# Redesigning a minibinder against a Desulfobacteraceae hydrogenase

The target is a Desulfobacteraceae protein annotated as a hydrogenase, possibly one domain of it.

Target sequence: MKKLLVLGVGNILMQDEGIGIHAINELWKEKENWKDADVDFIDGGTFTQDIFYLFEGYENVLVLDIVRANQAPGSIFALEENQLRKNKKQMLSLHDIDLLDSLGMAQMRGHRPYLKVVGIEPATIDWGTELTPPLAAVLPDYLRIVRRHIHDLLGSSGTV

Starting binder, 64 residues long: SHELFAREFDLRVVERRKAQLEAALELLKASPEDNKEKIKSTEENIEFLELKIKAIKKEIEELQ

Predicted structure:
């Protein structure tokens, strides 16, 4: 069982809805820097029946996606599972809602990772393969915050 | 092994994204003067995914 899965979620064809995919791909480019860490960087895609099997191999899952918190575009949020479940229809993409359902299936099988989302407020979601200028401008800050959460999750066993 | 499963999962997703971008690129090329920047961006994304696919396939071979 590995310590951490970093999972990018979203739609790369819909501008800012692709932020999780752009972020996971940037992290993948630096994966040599993480070679000694107990972490995987995986593109979560969209609906697959296999995703709950993926979760069974990890203690922690960090999801990268948009989050709608009614804040300025580019605002960044770290959300725990209980906050996500209370506000899922308001704050989460459809992909993240399906992800929470898949965690329920993994829990029924006796293996449930700890879940965190580091999300970012979108500016525009429309047809396009690039982030909007506001999100492109803050992507470096988003990745810096994501890397901090990765280090925290790798350093924490929850019971150290 | 779960590690092999995880790499095969990642490969399937990335291959599907590449196919989606290739289909989008075909549509964009129907009006190339209107879509010049989108075509370039989409081509760059496809090239990156090709590198990623090759790397994941190598990891899968090494696990077998």
């Amino acid at each position: 069982m590995k310590k951490l899965l970093v999972l990018g979620v979203g739609n790369i064809l819909m501008q800012d809805e692709g932020i999780g995919i752009h972020a996971i791909n940037e992290l993948w480019k630096e994966k040599e820097n993480w070679k000694d860490a107990d972490v995987d960087f995986i593109d979560g895609g969209t609906f697959t029946q296999d995703i709950f099997y993926l979760f069974e191999g990890y203690e922690n899952v960090l999801v990268l996606d948009i989050v709608r918190a009614n804040q300025a575009p580019g605002s960044i949020f770290a959300l725990e599972e209980n906050q996500l479940r209370k506000n899922k229809k308001q704050m989460l993409s459809l992909h993240d809602i399906d992800l929470l359902d898949s965690l329920g299936m993994a829990q029924m099988r006796g293996h449930r990772p700890y879940l965190k989302v580091v999300g970012i407020e979108p500016a525009t979601i429309d047809w396009g393969t690039e982030l909007t200028p506001p999100l492109a401008a803050v992507l470096p800050d988003y990745l810096r915050i994501v890397r901090r959460h990765i280090h925290d999750l790798l350093g924490s066993s929850g019971t150290v | 092994s779960h590690e092999l499963f995880a790499r095969e999962f990642d490969l399937r997703v990335v291959e599907r994204r590449k196919a989606q971008l290739e289909a989008a690129l075909e549509l964009l090329k129907a009006s190339p003067e209107d879509n010049k920047e989108k075509i370039k961006s989409t081509e760059e994304n496809i090239e990156f995914l090709e590198l990623k696919i090759k790397a994941i396939k190598k990891e899968i071979e090494e696990l077998q």

The site centers on a target strand, D40 to D43, and the loop after it. On one side lie target D50, I51, Y53 and L54. On the other, a helix presents H22, N25, W28 and K29, while loops supply I12, L13, W127, T129 and E130. The binder meets this surface with two helices.

All structures and binding effects here come from computation, not measurement. Each variant is made from, and compared with, the best design so far. Residues below belong to the binder unless identified as the target's.

## A6->N

The model predicts impaired binding for A6->N. In helix 1, alanine only grazes target I42, L54 and Y58. Asparagine packs against the first two and hydrogen-bonds to the third, but H2 loses its contacts with target L54 and Y58. The larger side chain may unsettle the start of the helix. Alanine stays.

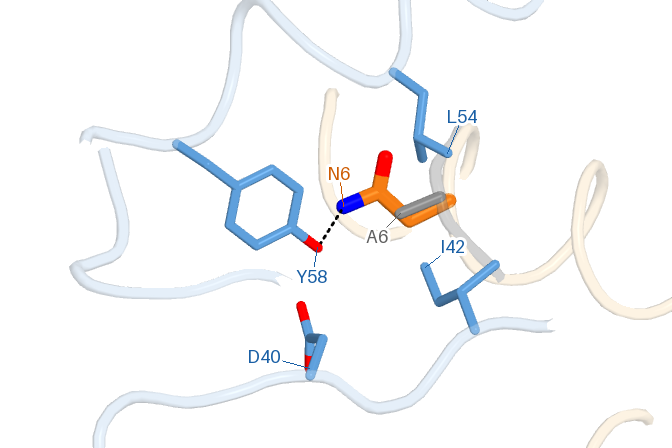
A6->N, with the old side chain gray, the new one orange, and target D40, I42, L54 and Y58 blue. The close-ups each come from a single predicted structure, whose polar contacts are dashed; the text goes by what most predictions agree on, which may be fewer bonds.

## A6->L, R7->W, R17->F and F48->W

Calculations indicate that these replacements strongly disfavor complex formation. They remove the salt bridges from R7 to target D40 and from R17 to target D43, and enlarge the ring beside target W28. No reliable binding arrangement emerges, so the individual effects are unknown. The variant is discarded.

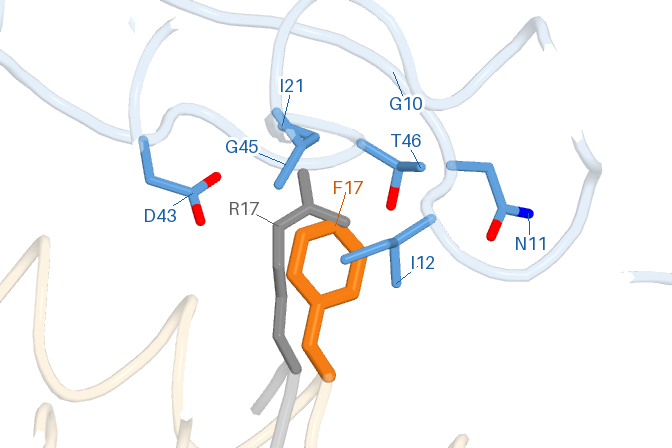
R17->F with target I12, I21 and D43.

## F9->S, A24->W, F48->S and L49->Q

Following these replacements, predicted binding is greatly impaired. The serines give up the packing of F9 against target I42, I51 and L54, and of F48 against target N25, W28 and K29. W24 gains target L13, W127 and T129, apparently too little compensation, while position 49 remains peripheral. None is kept.

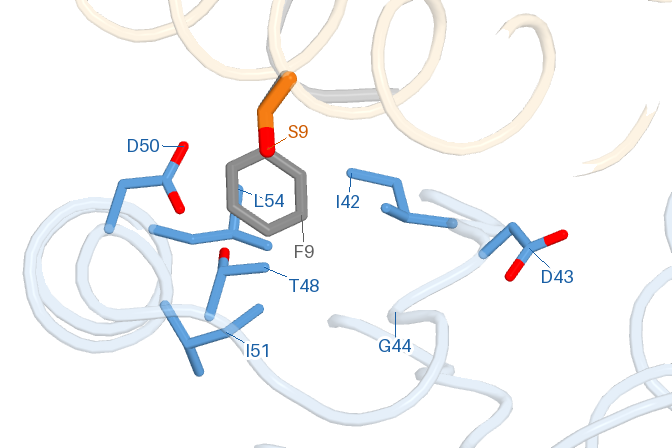
F9->S with target I42, D50, I51 and L54.

## V13->S

The model predicts improved binding for V13->S. Valine rests against target D43, G44 and G45. Serine hydrogen-bonds to the backbone of target D43, and R16 gains a hydrogen bond to target T46. A hydroxyl probably suits this stretch of polar backbone better than a hydrocarbon does. This becomes the best design so far.

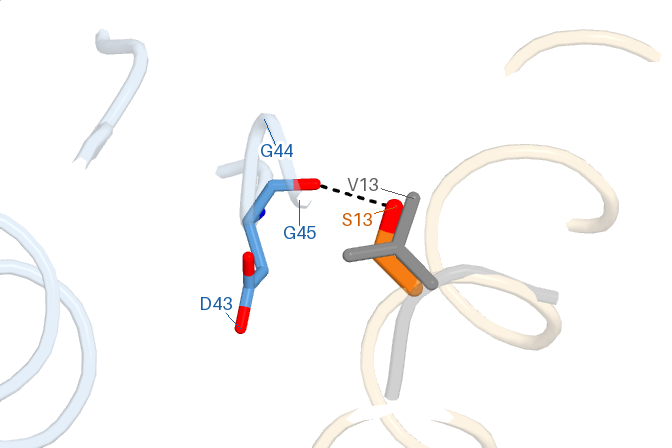
V13->S with target D43, G44 and G45.

## R16->S and K52->D

Calculations indicate that this pair strongly disfavors complex formation. Beforehand, R16 hydrogen-bonds to target T46, while K52, in helix 2, hydrogen-bonds to target N25 and lies against W28. The shorter side chains may fail to reach, but the model cannot place the variant with confidence. Both are dropped.

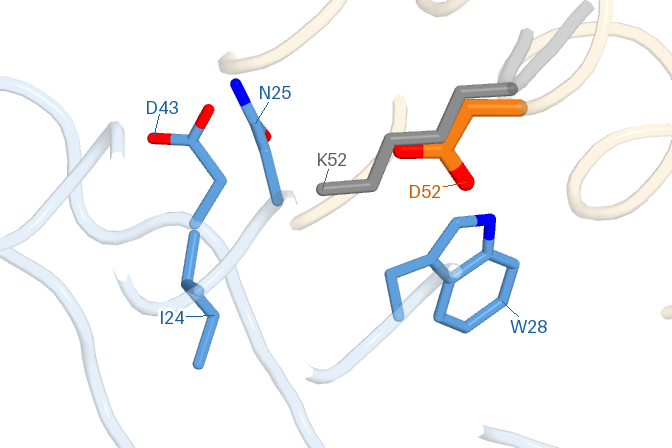
K52->D with target I24, N25, W28 and D43.

## D10->H

Following D10->H, predicted binding is essentially unchanged. Histidine preserves the hydrogen bond to the backbone of target D43 and adds packing against target W28 and D43. S13 gains hydrogen bonds while R16 and R17 lose some, so the changes may cancel. Aspartate stays.

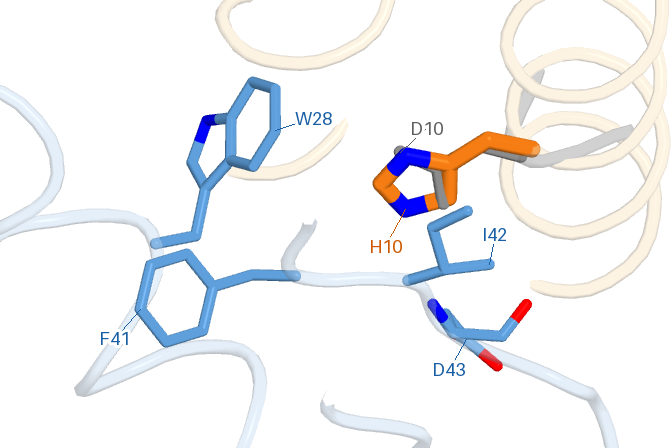
D10->H with target W28, F41, I42 and D43.

## D10->I and R17->M

The model predicts greatly impaired binding for this pair. Packing against target I42, I12 and I21 survives, but the hydrogen bonds to the target backbone at D43 and G10 disappear, as does the salt bridge to target D43. Nonpolar side chains may leave these polar groups without partners. Neither is kept.

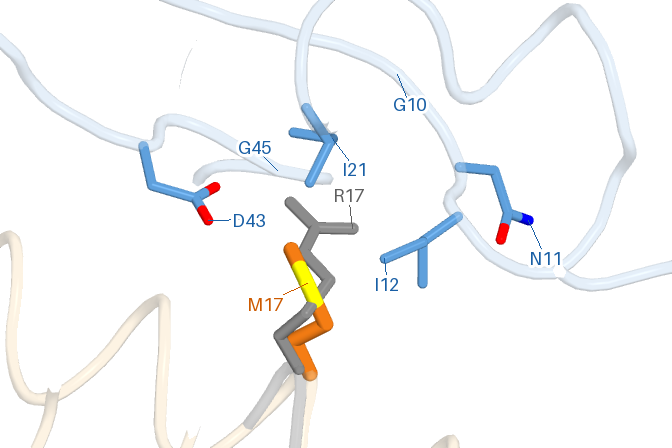
R17->M with target G10, I12, I21 and D43.

## L21->S and N45->K

Calculations indicate that these replacements strongly disfavor complex formation. L21 packs against target I12, whereas N45 only brushes target T129. Losing a hydrophobic contact or adding a charge could be responsible, but no dependable complex is available to inspect. The pair is discarded.

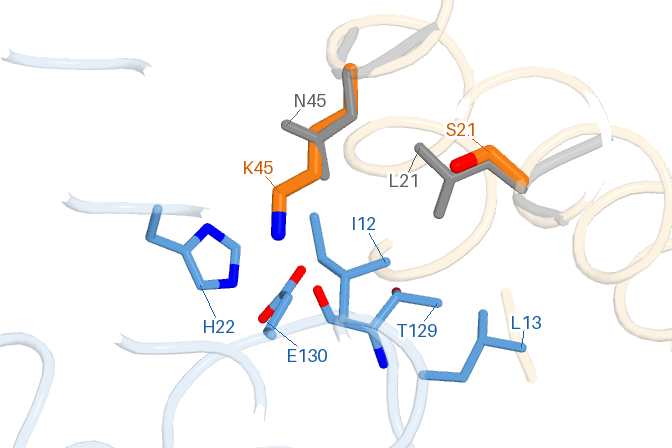
L21->S and N45->K laid onto the earlier design's pose, with target I12, H22 and T129.

## H2->N, F5->M, F9->T and V14->N

Following these replacements, predicted binding is about the same. N2 loses histidine's hydrogen bonds to the target backbone, M5 retains only target Y53, and T9 scarcely reaches target I51 and L54. Position 14 stays marginal. The contacts do not explain why so much loss is tolerated. The variant is not adopted.

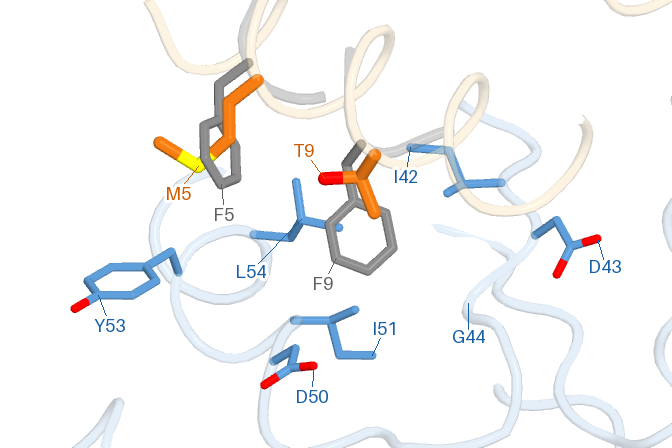
F9->T and F5->M with target I42, D50, Y53 and L54.

## F9->I, R16->V, R17->L and Q20->I

The model predicts greatly impaired binding for this set. V16 finds target F47, and I20 packs against target I12 and L13. However, the arginines' polar links to target T46, G10 and D43 vanish, and I9 fits loosely where phenylalanine was packed. The new hydrophobic contacts appear a poor exchange, and none is kept.

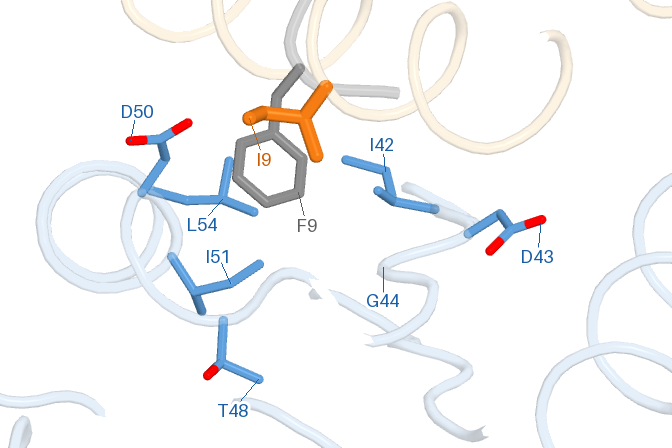
F9->I with target I42, D43, D50 and I51.

## D10->H and R17->D

Calculations indicate that this pair favors complex formation. H10 again reaches target W28, D17 keeps contact with target I12, and Q20 now packs against target L13. Since D10->H alone is neutral in the same design, the gain points to R17->D, at least alongside histidine. The contacts explain it poorly, because a salt bridge to target D43 gives way to neighboring negative charges. Both replacements enter the best design so far.

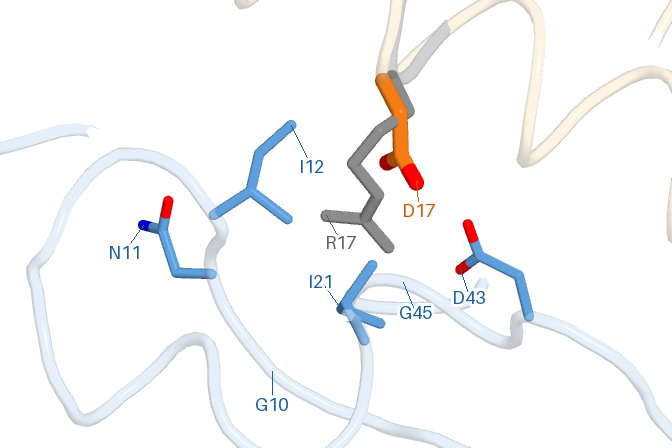
R17->D with target I12, I21 and D43.

## A24->D and F48->M

Following these replacements, predicted binding is greatly impaired. Position 24 trades packing against target W127 for T129, and M48 keeps target N25 but loses W28 and K29. Hydrogen bonds from S41 and T42 to target E130 and T129 also go. The new charge, the missing ring or both may be costly. The pair is dropped.

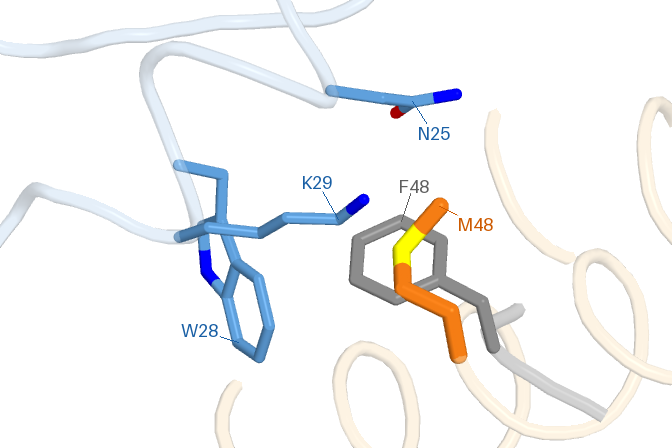
F48->M with target N25, W28 and K29.

## H10->D, S13->N, L28->Y and N45->F

The model predicts improved binding for this set. The restored D10 and the new N13 both maintain hydrogen bonds to the backbone of target D43. Two positions without steady contacts now join the interface: Y28 packs against target W127 and hydrogen-bonds to target T129, while F45 meets target H22. The broader interface plausibly helps, although no replacement is isolated. This becomes the best design so far.

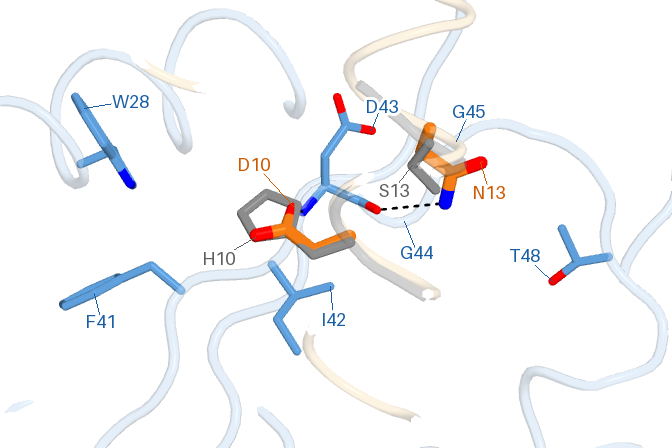
H10->D and S13->N with target W28, I42, D43 and G44.

## A24->G

Calculations indicate that A24->G is roughly neutral toward complex formation. Removing the methyl group loosens contact with target W127, while T42 regains a hydrogen bond to target T129. That small packing contact seems dispensable, but with no gain, alanine stays.

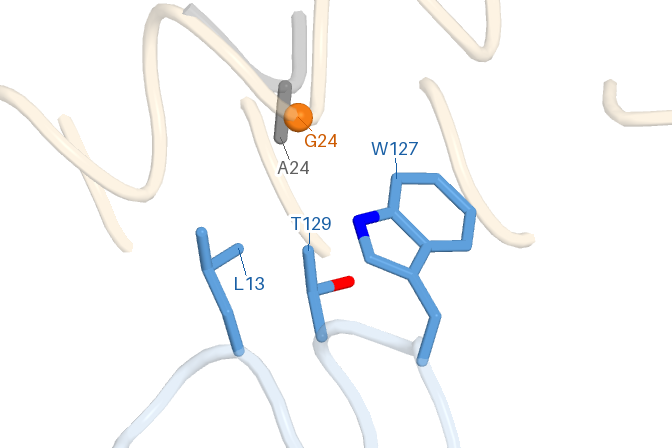
A24->G with target L13, W127 and T129.

## F5->M and L51->W

Following these replacements, predicted binding is about unchanged. M5 keeps target Y53 but releases D50 and L54, while W51 packs against target W28, which leucine hardly reaches. The effects may offset each other, or both may be small. Neither is carried forward.

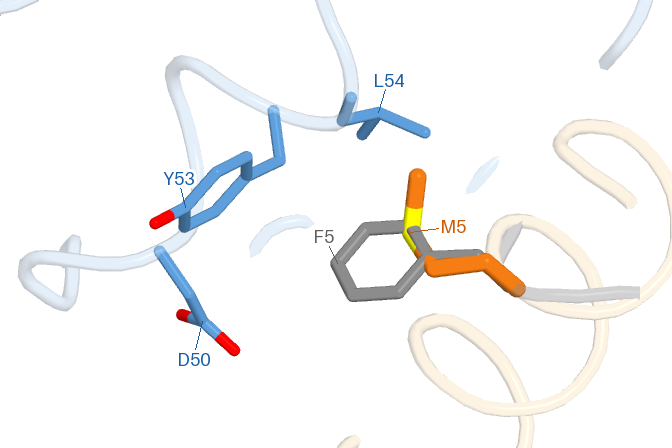
F5->M with target D50, Y53 and L54.

## K52->R

The model predicts essentially unaltered binding for K52->R. Arginine reproduces lysine's hydrogen bond to target N25 and its packing against target W28, suggesting that either long, basic side chain serves. Lysine stays.

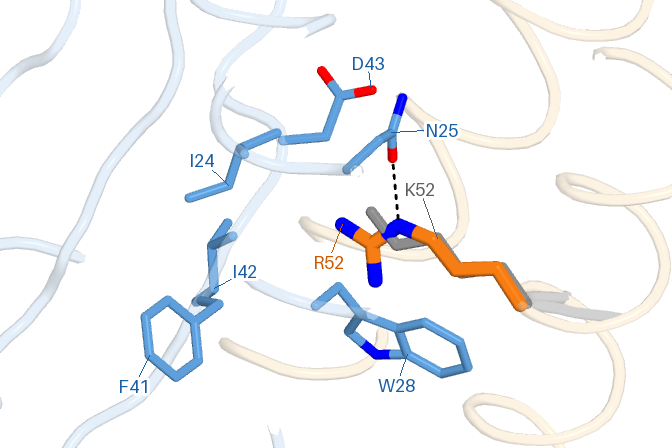
K52->R with target N25, W28 and D43.

## F5->L, F9->W, A24->S and F48->Y

Calculations indicate that these replacements disfavor complex formation. Y48 adds a hydrogen bond to the backbone of target N25, but W9 loses target I42 and G44, L5 loses target D50, and S24 loosens from target W127. The salt bridge from R12 to target D50 also breaks. These losses probably outweigh the new bond, and the variant is discarded.

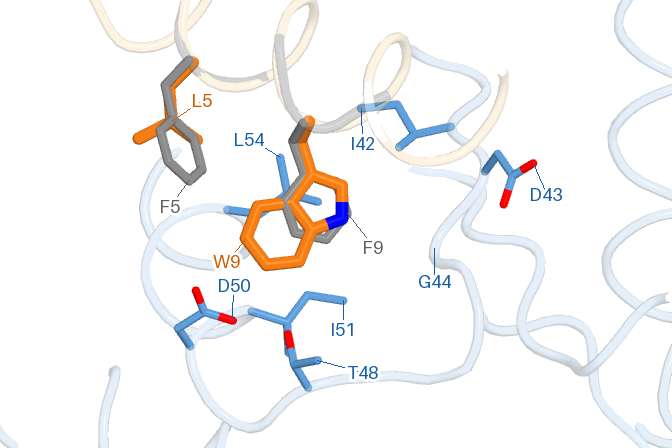
F9->W and F5->L with target I42, G44, D50 and L54.

## The final design and what the target wants

The best design overall is the variant made by H10->D, S13->N, L28->Y and N45->F. Its net changes from the start are V13->N, R17->D, L28->Y and N45->F. It is predicted to bind far better than the starting binder, with a confidently modelled interface.

Final sequence: SHELFAREFDLRNVERDKAQLEAALELYKASPEDNKEKIKSTEEFIEFLELKIKAIKKEIEELQ

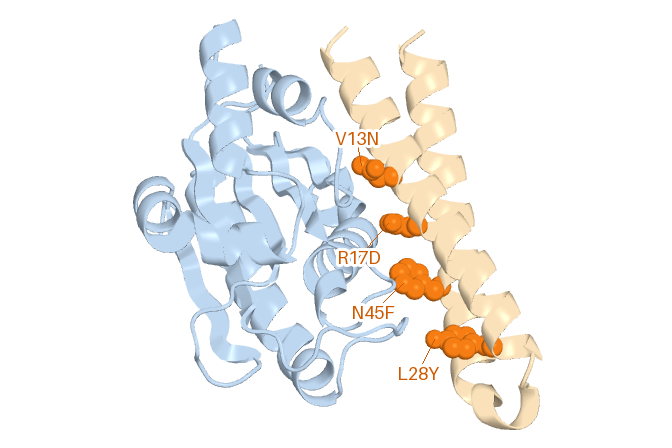
The final complex, with the target pale blue, the binder pale orange and side chains that differ from the start as orange spheres.

At the center of the site, the predictions favor polar side chains: aspartate or histidine at position 10 and serine or asparagine at 13, each hydrogen-bonding to the backbone of target D43. They also favor aspartate at 17, despite the like charge nearby.

Around this center, the favored design places L21 against target I12, a small residue at 24, and aromatic rings at 28, 45 and 48 against target W127, H22 and W28, respectively. Lysine or arginine at 52 reaches target N25. H2, F5 and F9 cover the patch around target L54, although one variant replaces all three at little predicted cost.

The predictions disfavor asparagine at 6, and every variant that makes 17 hydrophobic, replaces F48, or shortens R16, L21 or K52. Apart from the first, these warnings rest on combined replacements, so the cost at each position remains an inference.